The target is a hemerythrin-like domain-containing protein from Vibrionaceae.

Target sequence: MMLDSIHTEHGYINRLLNILQQKLDAIENGRTVNYSLIKDIVEYLQQYAEHCHHPKEDILYRYYQSHYAKNGDMQSLEQEHHQLAQLTAEFADTVEMVLMDAVIPLDIFAEKLNVFVARQKAHLEFEEKNIFPLIRRDFTAEDWVAVSKELHVYQDDPLFGEHVDARYQKLSEHIST

Starting minibinder: GAEATLRDYYRRKRNYKRIKRFEARLIEKKRKTGSGGLIVMYTRRLRLMREFMRATRRRKRRLKREYRRLLREQ

Here is the predicted structure of the unmutated complex.
């Protein structure tokens, strides 16, 4: 079922956020971290979440509100997807500037990493606990058919899918070990 | 103590200068680009660097005040 697929994708995203949390913990304990790995994770989250994952969720939220009931939380989540894209772009820039030898105070980097991880995790948790049960409760088989037609245009996951995109090979190897 | 506070003050002062030099590089890169997407990216990075400069300046000022206070307490 399509909602199970989206839930699986949340699992993938959470695995990466947990790695970022480990890097935050390392920084807070005075240990060095691999900023290139952080960059690779953030680039995947930016590309996948912005272009594949959130558009799928927005289709579900729009369909539900058109066929069942307007929902203020679903409207807020669509706006939050935009805000998360902005947050991700800003954090990606921060990581890239560190890799380009910009001097960024470590406490500022740690705070931005913390905000990024916390906001992403809270967003996923809210969808799973407060929104998906409504969709799962109310959608009929015909609803899933209709929504699935709109979703055919989105590509397979380039990191966790059957064929890992060349640009993610190093990240895939790190996750697998 | 007072010596550690002064060392941290000068470290932050050096960092502020390095951040300002990095900002100047971003301004030049933005001026030279003809790409709308790159202009948006450089604008965002400049905003972030200015945030870093402001935060570093505030910490530097706080350290200077603390150093002066510690000297009076001696």
């Amino acid at each position: 079922m399509m909602l199970d697929s989206i839930h699986t994708e949340h699992g993938y995203i959470n695995r990466l956020l947990n790695i970022l949390q480990q890097k935050l913990d390392a920084i807070e304990n005075g240990r060095t971290v691999n900023y290139s790995l952080i960059k690779d994770i953030v680039e995947y989250l930016q590309q996948y979440a912005e272009h594949c994952h959130h558009p799928k969720e927005d289709i579900l939220y729009r369909y539900y509100q058109s066929h069942y009931a307007k929902n203020g939380d679903m409207q807020s989540l669509e706006q939050e997807h935009h805000q998360l894209a902005q947050l991700t772009a800003e954090f990606a820039d921060t990581v890239e500037m560190v890799l380009m030898d910009a001097v960024i105070p470590l406490d500022i980097f740690a705070e931005k990493l913390n905000v990024f991880v916390a906001r992403q995790k809270a967003h996923l948790e809210f969808e799973e606990k407060n929104i998906f049960p409504l969709i799962r409760r109310d959608f009929t088989a015909e609803d899933w058919v209709a929504v699935s037609k709109e979703l055919h245009v989105y590509q397979d996951d380039p990191l966790f899918g059957e064929h890992v995109d060349a640009r993610y090979q190093k990240l895939s190897e790190h996750i697998s070990t | 103590g007072a010596e550690a506070t002064l060392r941290d003050y000068y470290r932050r002062k050096r960092n502020y200068k390095r951040i300002k030099r990095f900002e100047a590089r971003l301004i030049e890169k933005k001026r030279k680009t003809g790409s709308g997407g790159l202009i948006v990216m450089y604008t965002r990075r400049l905003r972030l660097m200015r945030e870093f400069m402001r935060a570093t300046r505030r910490r530097k000022r706080r350290l200077k005040r603390e150093y002066r206070r510690l000297l009076r307490e001696q």

Every gain, loss and tie described here is a computational estimate rather than a measurement, and so is every structure.

## Mutant 1: T56L+R59I

The predicted effect of T56L+R59I on affinity is strongly beneficial. Binder Thr56 only grazes target Pro105, whereas Leu56 rests against both Pro105 and Ile108. Replacing Arg59 gives up a salt bridge to target Asp107 and a contact with Ile108, but binder Arg12 now pairs with Asp107. In the binder's first helix, Asn15 and Ile19 leave target Val103, and Asn15 meets Pro105. Better cover of this nonpolar patch may explain the gain, though neither edit is tested alone. This mutant becomes the parent.

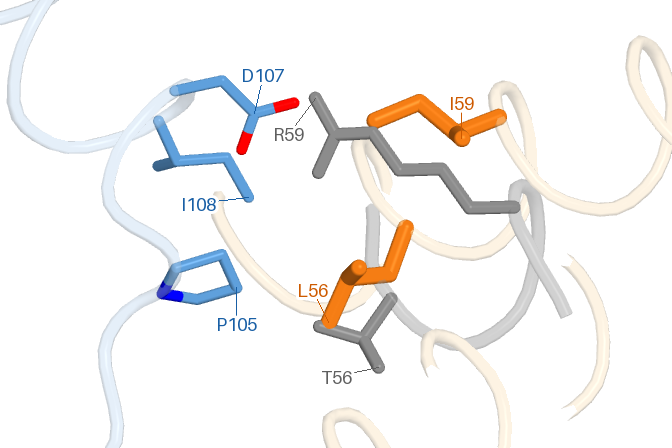
T56L+R59I beside target Pro105, Asp107 and Ile108, with old side chains in gray, new ones in orange and target residues in blue. These views use one predicted model apiece and draw its polar contacts as dashes; the text follows the consensus of the predictions, so the two can differ.

## Mutant 2: R44L+R45F

R44L+R45F is modelled as sharply affinity-reducing. In the parent, both arginines form salt bridges to target Asp93 while lying along the target helix, Arg44 by Ala89 and Glu90, and Arg45 by Glu96 and Met97. The mutant has no reliable bound structure, plausibly because two hydrophobic side chains cannot pair with this acidic surface.

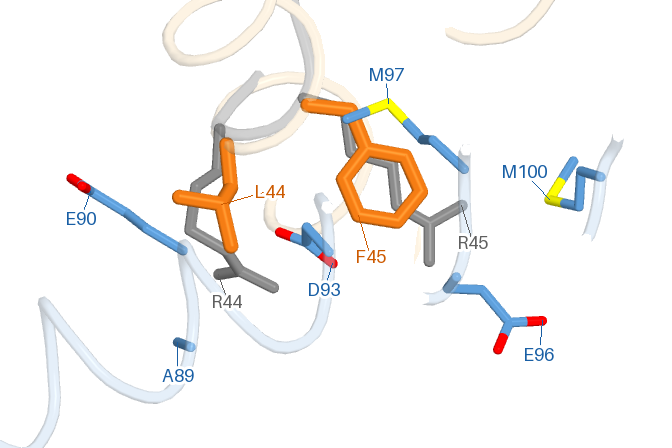
R44L+R45F overlaid on the parent's pose, near target Ala89, Glu90, Asp93, Glu96 and Met97.

## Mutant 3: L48I+L56H

In the predictions, L48I+L56H appears to compromise binding badly. The parent's Leu48 sits against target Glu90 and Met97, and its Leu56 against Pro105 and Ile108. Isoleucine branches closer to the backbone, and histidine brings polarity to a nonpolar patch. Either could hurt, but the mutant's placement is too uncertain to tell.

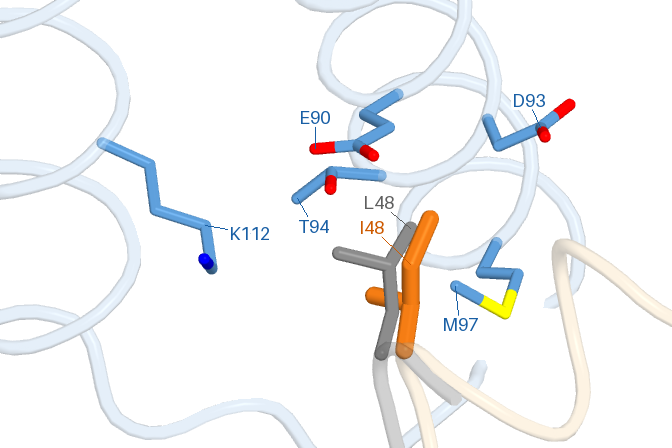
The L48I edit among target Glu90, Asp93, Thr94, Met97 and Lys112.

## Mutant 4: M49Y+F52A

The computed effect of M49Y+F52A is highly detrimental. Binder Phe52 reaches target Thr94, Ile104, Ile108 and Lys112 in the parent, while Met49 leans on target Met97. Alanine probably leaves a hollow where the ring was, and tyrosine may fit poorly in place of flexible methionine. No dependable complex emerges to distinguish these possibilities.

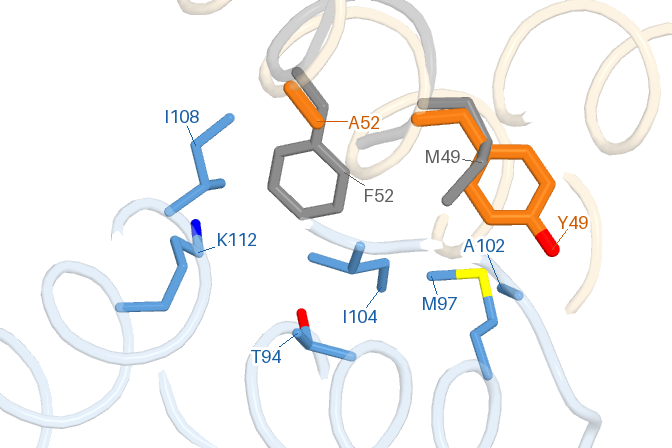
M49Y+F52A placed on the parent's pose, with target Thr94, Met97, Ile104, Ile108 and Lys112.

## Mutant 5: R18F+L48K

R18F+L48K comes out as strongly affinity-reducing in the calculation. The parent's Arg18 touches target Val103, and its Leu48 covers target Glu90 and Met97. Lysine might seem suited to the nearby acids, but partly burying a charge beside Met97 could be costly. The mutant cannot be placed with confidence, and Phe18 may share the blame.

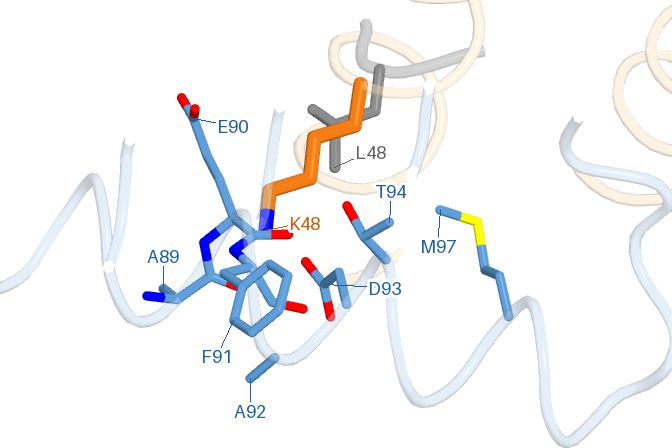
L48K superimposed on the parent's pose, facing target Glu90, Asp93, Thr94 and Met97.

## Mutant 6: R12K+K29A

As modelled, R12K+K29A appears to weaken binding greatly. Binder Arg12 supplies the parent's salt bridge to target Asp107, while Lys29 merely brushes target Met100. Lysine keeps the charge at position 12 but lacks arginine's broad hydrogen-bonding head. That may matter, although the parent's contacts don't fully explain why no convincing binding mode remains.

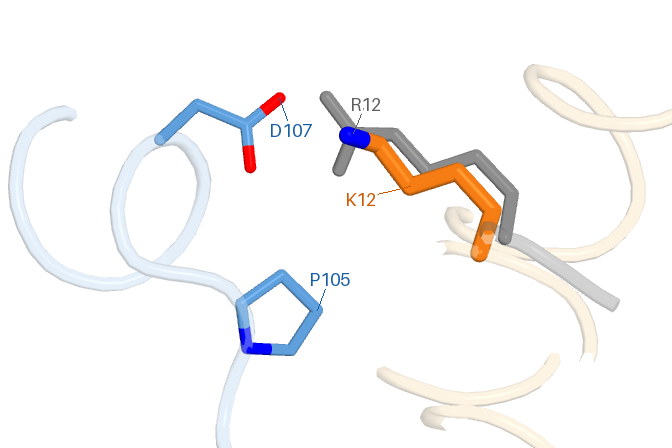
The R12K edit next to target Pro105 and Asp107.

## Mutant 7: R44K+R47M

The expected effect of R44K+R47M on affinity is very unfavorable. In the parent, Arg44 pairs with target Asp93 and Arg47 with target Glu90. Methionine cannot form a salt bridge, and lysine has a shorter reach than arginine. Weaker charge pairing is a reasonable inference, though there is no trustworthy structure to check it against.

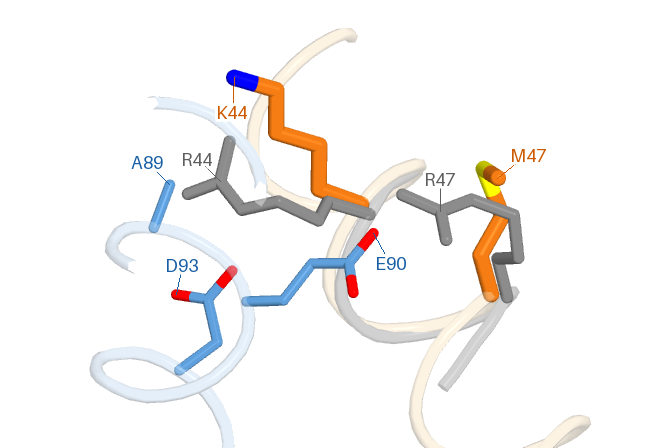
R44K+R47M laid over the parent's pose, by target Ala89, Glu90 and Asp93.

## Mutant 8: F22K+R45Q

The prediction classes F22K+R45Q as heavily affinity-reducing. Binder Phe22 normally lies on target Met97 and Ala102, and Arg45 bridges to target Asp93 while touching Glu96 and Met97. The mutant finds no well-defined position, perhaps because it gives up an aromatic contact and a charge pair at once.

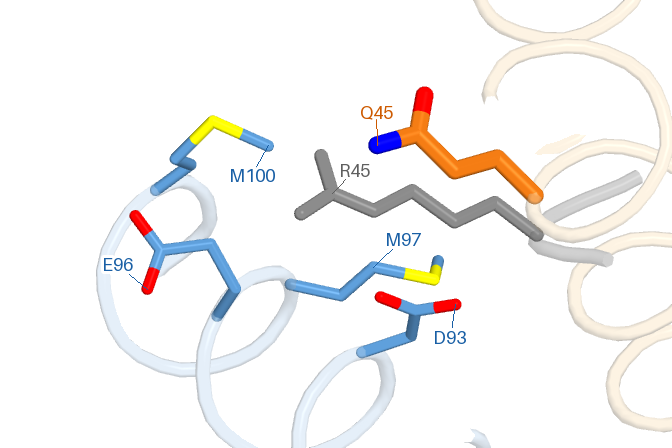
The R45Q edit with target Asp93, Glu96, Met97 and Met100.

## Mutant 9: R18Q+M49I

By the computation, R18Q+M49I appears to boost binding. Binder Gln18 touches target Val103 just as arginine did, and Ile49 keeps methionine's contact with target Met97. Binder Phe22 also picks up target Asp101. The less flexible isoleucine may help, but such similar contacts don't establish a cause or single out an edit. Both edits carry forward into the new parent.

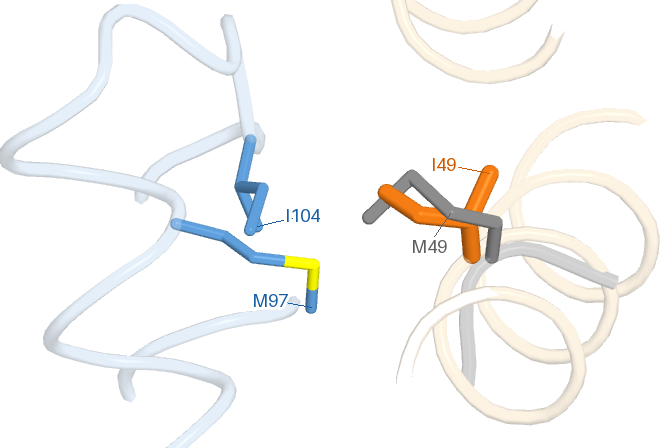
The M49I edit beside target Met97 and Ile104.

## Mutant 10: L48I+L56H

On this parent, the predicted effect of L48I+L56H is strongly detrimental. Binder Ile48 retains target Glu90 and Met97. His56 keeps target Pro105 and hydrogen bonds to the Val103 backbone, but loses Ile108. Binder Arg12 also drops its bridge to target Asp107, and Asn15 shifts from Pro105 to Val103. The new hydrogen bond apparently cannot offset the other changes.

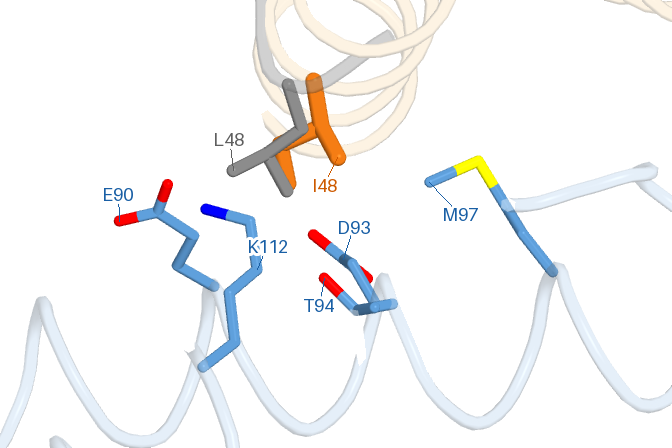
The L48I edit surrounded by target Glu90, Asp93, Thr94, Met97 and Lys112.

## Mutant 11: N15V

N15V is computed to be severely affinity-reducing. Binder Asn15 touches target Pro105, and valine adds Val103 to that, but binder Leu56 comes away from target Ile108. A beta-branched residue may sit poorly in this helix or disturb the packing nearby, so an extra local contact need not mean a better interface.

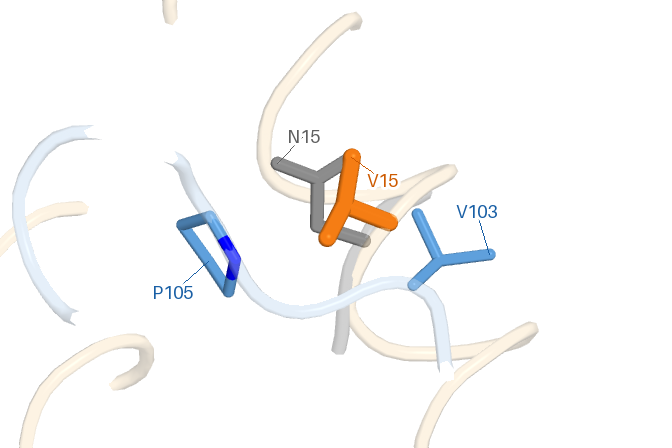
N15V alongside target Val103 and Pro105.

## Mutant 12: I19N

In the model, I19N appears to strengthen binding. The current parent's Ile19 rests on target Val103, and asparagine keeps that contact while hydrogen bonding to the Val103 backbone. Binder Gln18 gains its own bond to the backbone of target Asp101. Loops often leave backbone groups free, which probably explains why a small amide suits this spot.

Elsewhere, binder Asn15 moves from target Pro105 to Val103, Leu48 gains target Asp93, and Phe52 loses target Thr94. The bridge from binder Arg12 to target Asp107 also goes, so it seems dispensable here. I19N joins the parent.

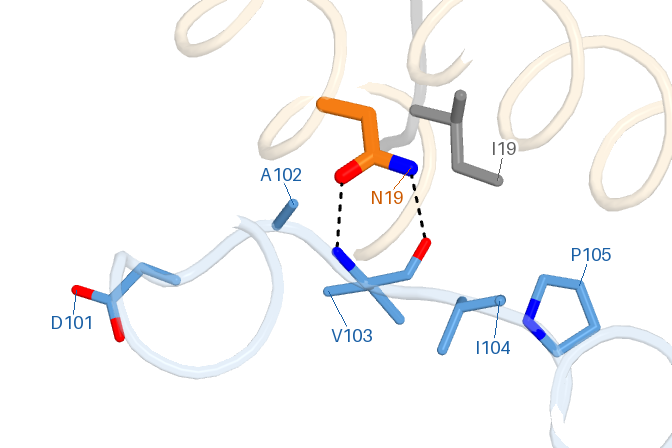
I19N against target Asp101, Ala102, Val103, Ile104 and Pro105.

## Mutant 13: Q18E

Essentially no effect on affinity is expected from Q18E. Binder Glu18 still touches target Val103 but lacks glutamine's hydrogen bond to the Asp101 backbone. That suggests this particular bond adds little on balance. The parent keeps Gln18.

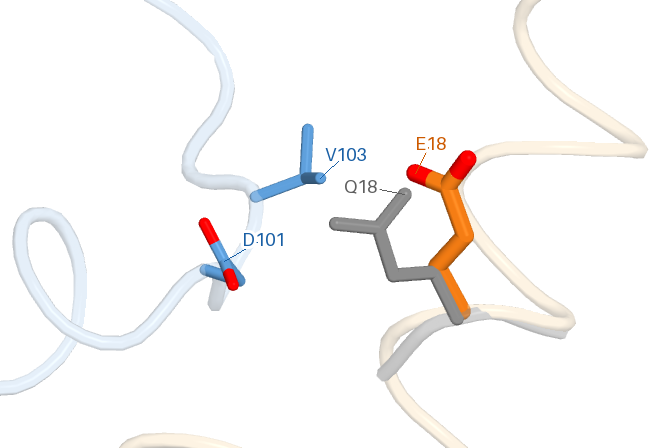
Q18E near target Asp101 and Val103.

## Mutant 14: R44Y+L48E

R44Y+L48E is predicted to be strongly affinity-reducing. The parent's Arg44 lies along target Ala89 and Glu90 and pairs with Asp93, while its Leu48 contacts Asp93 and Met97. Removing a positive charge and adding a negative one likely causes repulsion from this acidic helix, although the mutant's bound geometry is unresolved.

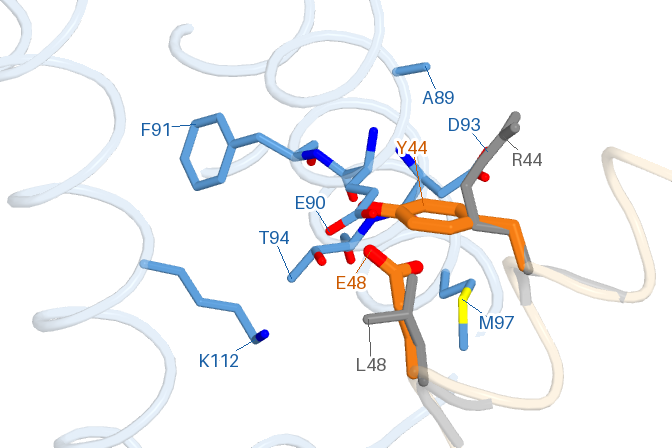
R44Y+L48E mapped onto the parent's pose, with target Ala89, Glu90, Asp93 and Met97.

## Mutant 15: R44K+F52Y

According to the calculation, R44K+F52Y appears to compromise binding. Binder Tyr52 touches target Pro105 and Ile108 as well as Ile104, phenylalanine's partner. However, Lys44 holds none of arginine's contacts, including the bridge to target Asp93. Binder Arg47, Leu48 and Ile59 also lose target Glu90, Asp93 and Pro105, respectively. The loosened grip on the acidic helix may outweigh anything tyrosine adds.

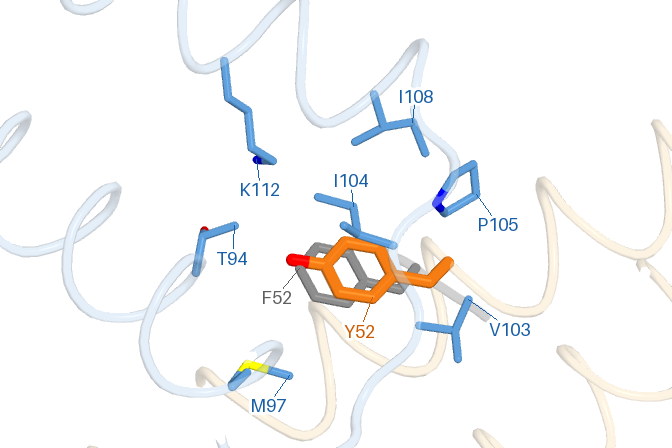
The F52Y edit amid target Met97, Ile104, Pro105, Ile108 and Lys112.

## Mutant 16: K29M+I49Y

The modelled effect of K29M+I49Y is very detrimental. Binder Lys29 only skims target Met100, and Met29 has no lasting contact. Tyr49 keeps isoleucine's contact with target Met97 and extends to Ala102, while binder Phe22 loses Met97. The large ring may be crowding Phe22, which would fit mutant 4, but tyrosine is never tested alone here.

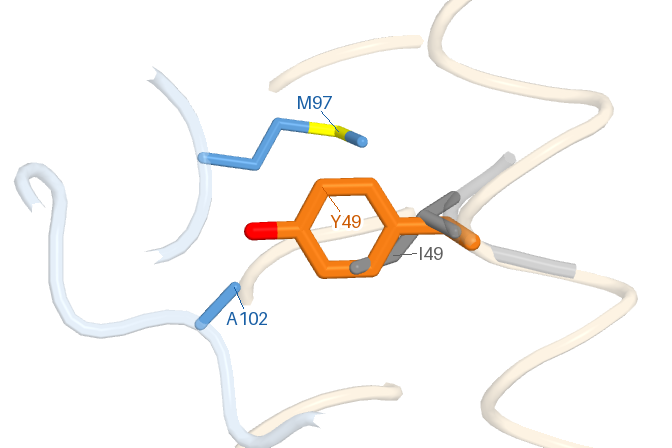
The I49Y edit by target Met97 and Ala102.

## Mutant 17: L48Q

L48Q registers as roughly affinity-neutral in the prediction. Binder Leu48 contacts target Asp93 and Met97, whereas glutamine touches Thr94 and Met97 and hydrogen bonds to Thr94 and the Glu90 backbone. In exchange, binder Arg44 leaves target Ala89 and Glu90, and Ile49 leaves Met97. Gains and losses seem to cancel, and the parent retains Leu48.

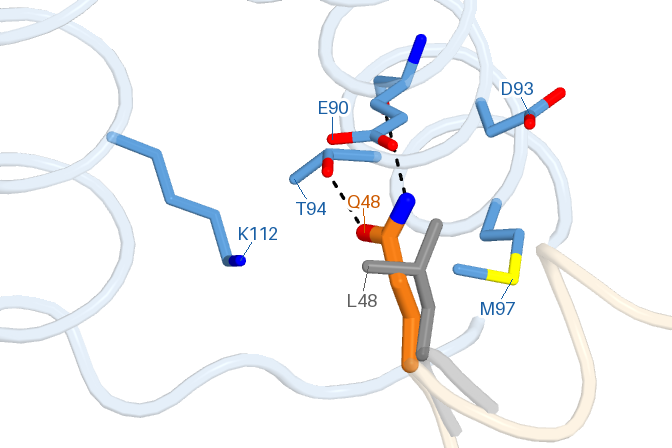
L48Q among target Glu90, Asp93, Thr94 and Met97.

## The overall picture

The best design is mutant 12, which carries R18Q+I19N+M49I+T56L+R59I. It has a confidently modelled interface and is predicted to bind far better than the start.

Final sequence: GAEATLRDYYRRKRNYKQNKRFEARLIEKKRKTGSGGLIVMYTRRLRLIREFMRALRRIKRRLKREYRRLLREQ

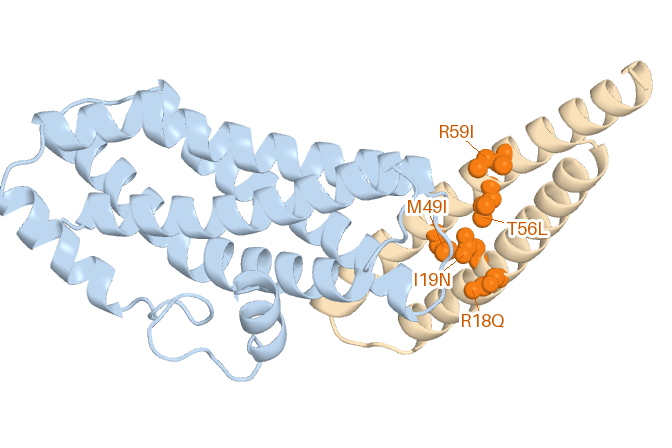
The whole final complex, with the target in pale blue, the binder in pale orange and side chains that differ from the start as orange spheres.

Against the target's acidic helix, the predictions favor arginines at binder positions 44, 45 and 47, pairing with Asp93 and Glu90. Every mutant that replaces one fares worse, even with lysine, though each carries two edits. Binder Glu51 adds a salt bridge to target Lys112.

Over target Met97, Ile104 and Pro105, they favor well-fitted nonpolar side chains: binder Phe22, Leu48, Ile49, Phe52, Leu56 and Ile59. Position 48 also accepts uncharged glutamine. Along the target loop they prefer small amides, with binder Asn19 bonding to the Val103 backbone and Asn15 left in place, while position 18 takes glutamine or glutamate.

The clearest thing to avoid is valine at binder position 15. On the weaker evidence of paired edits, the predictions also disfavor a charge at 22 or 48, tyrosine at 49, alanine at 52 and histidine at 56.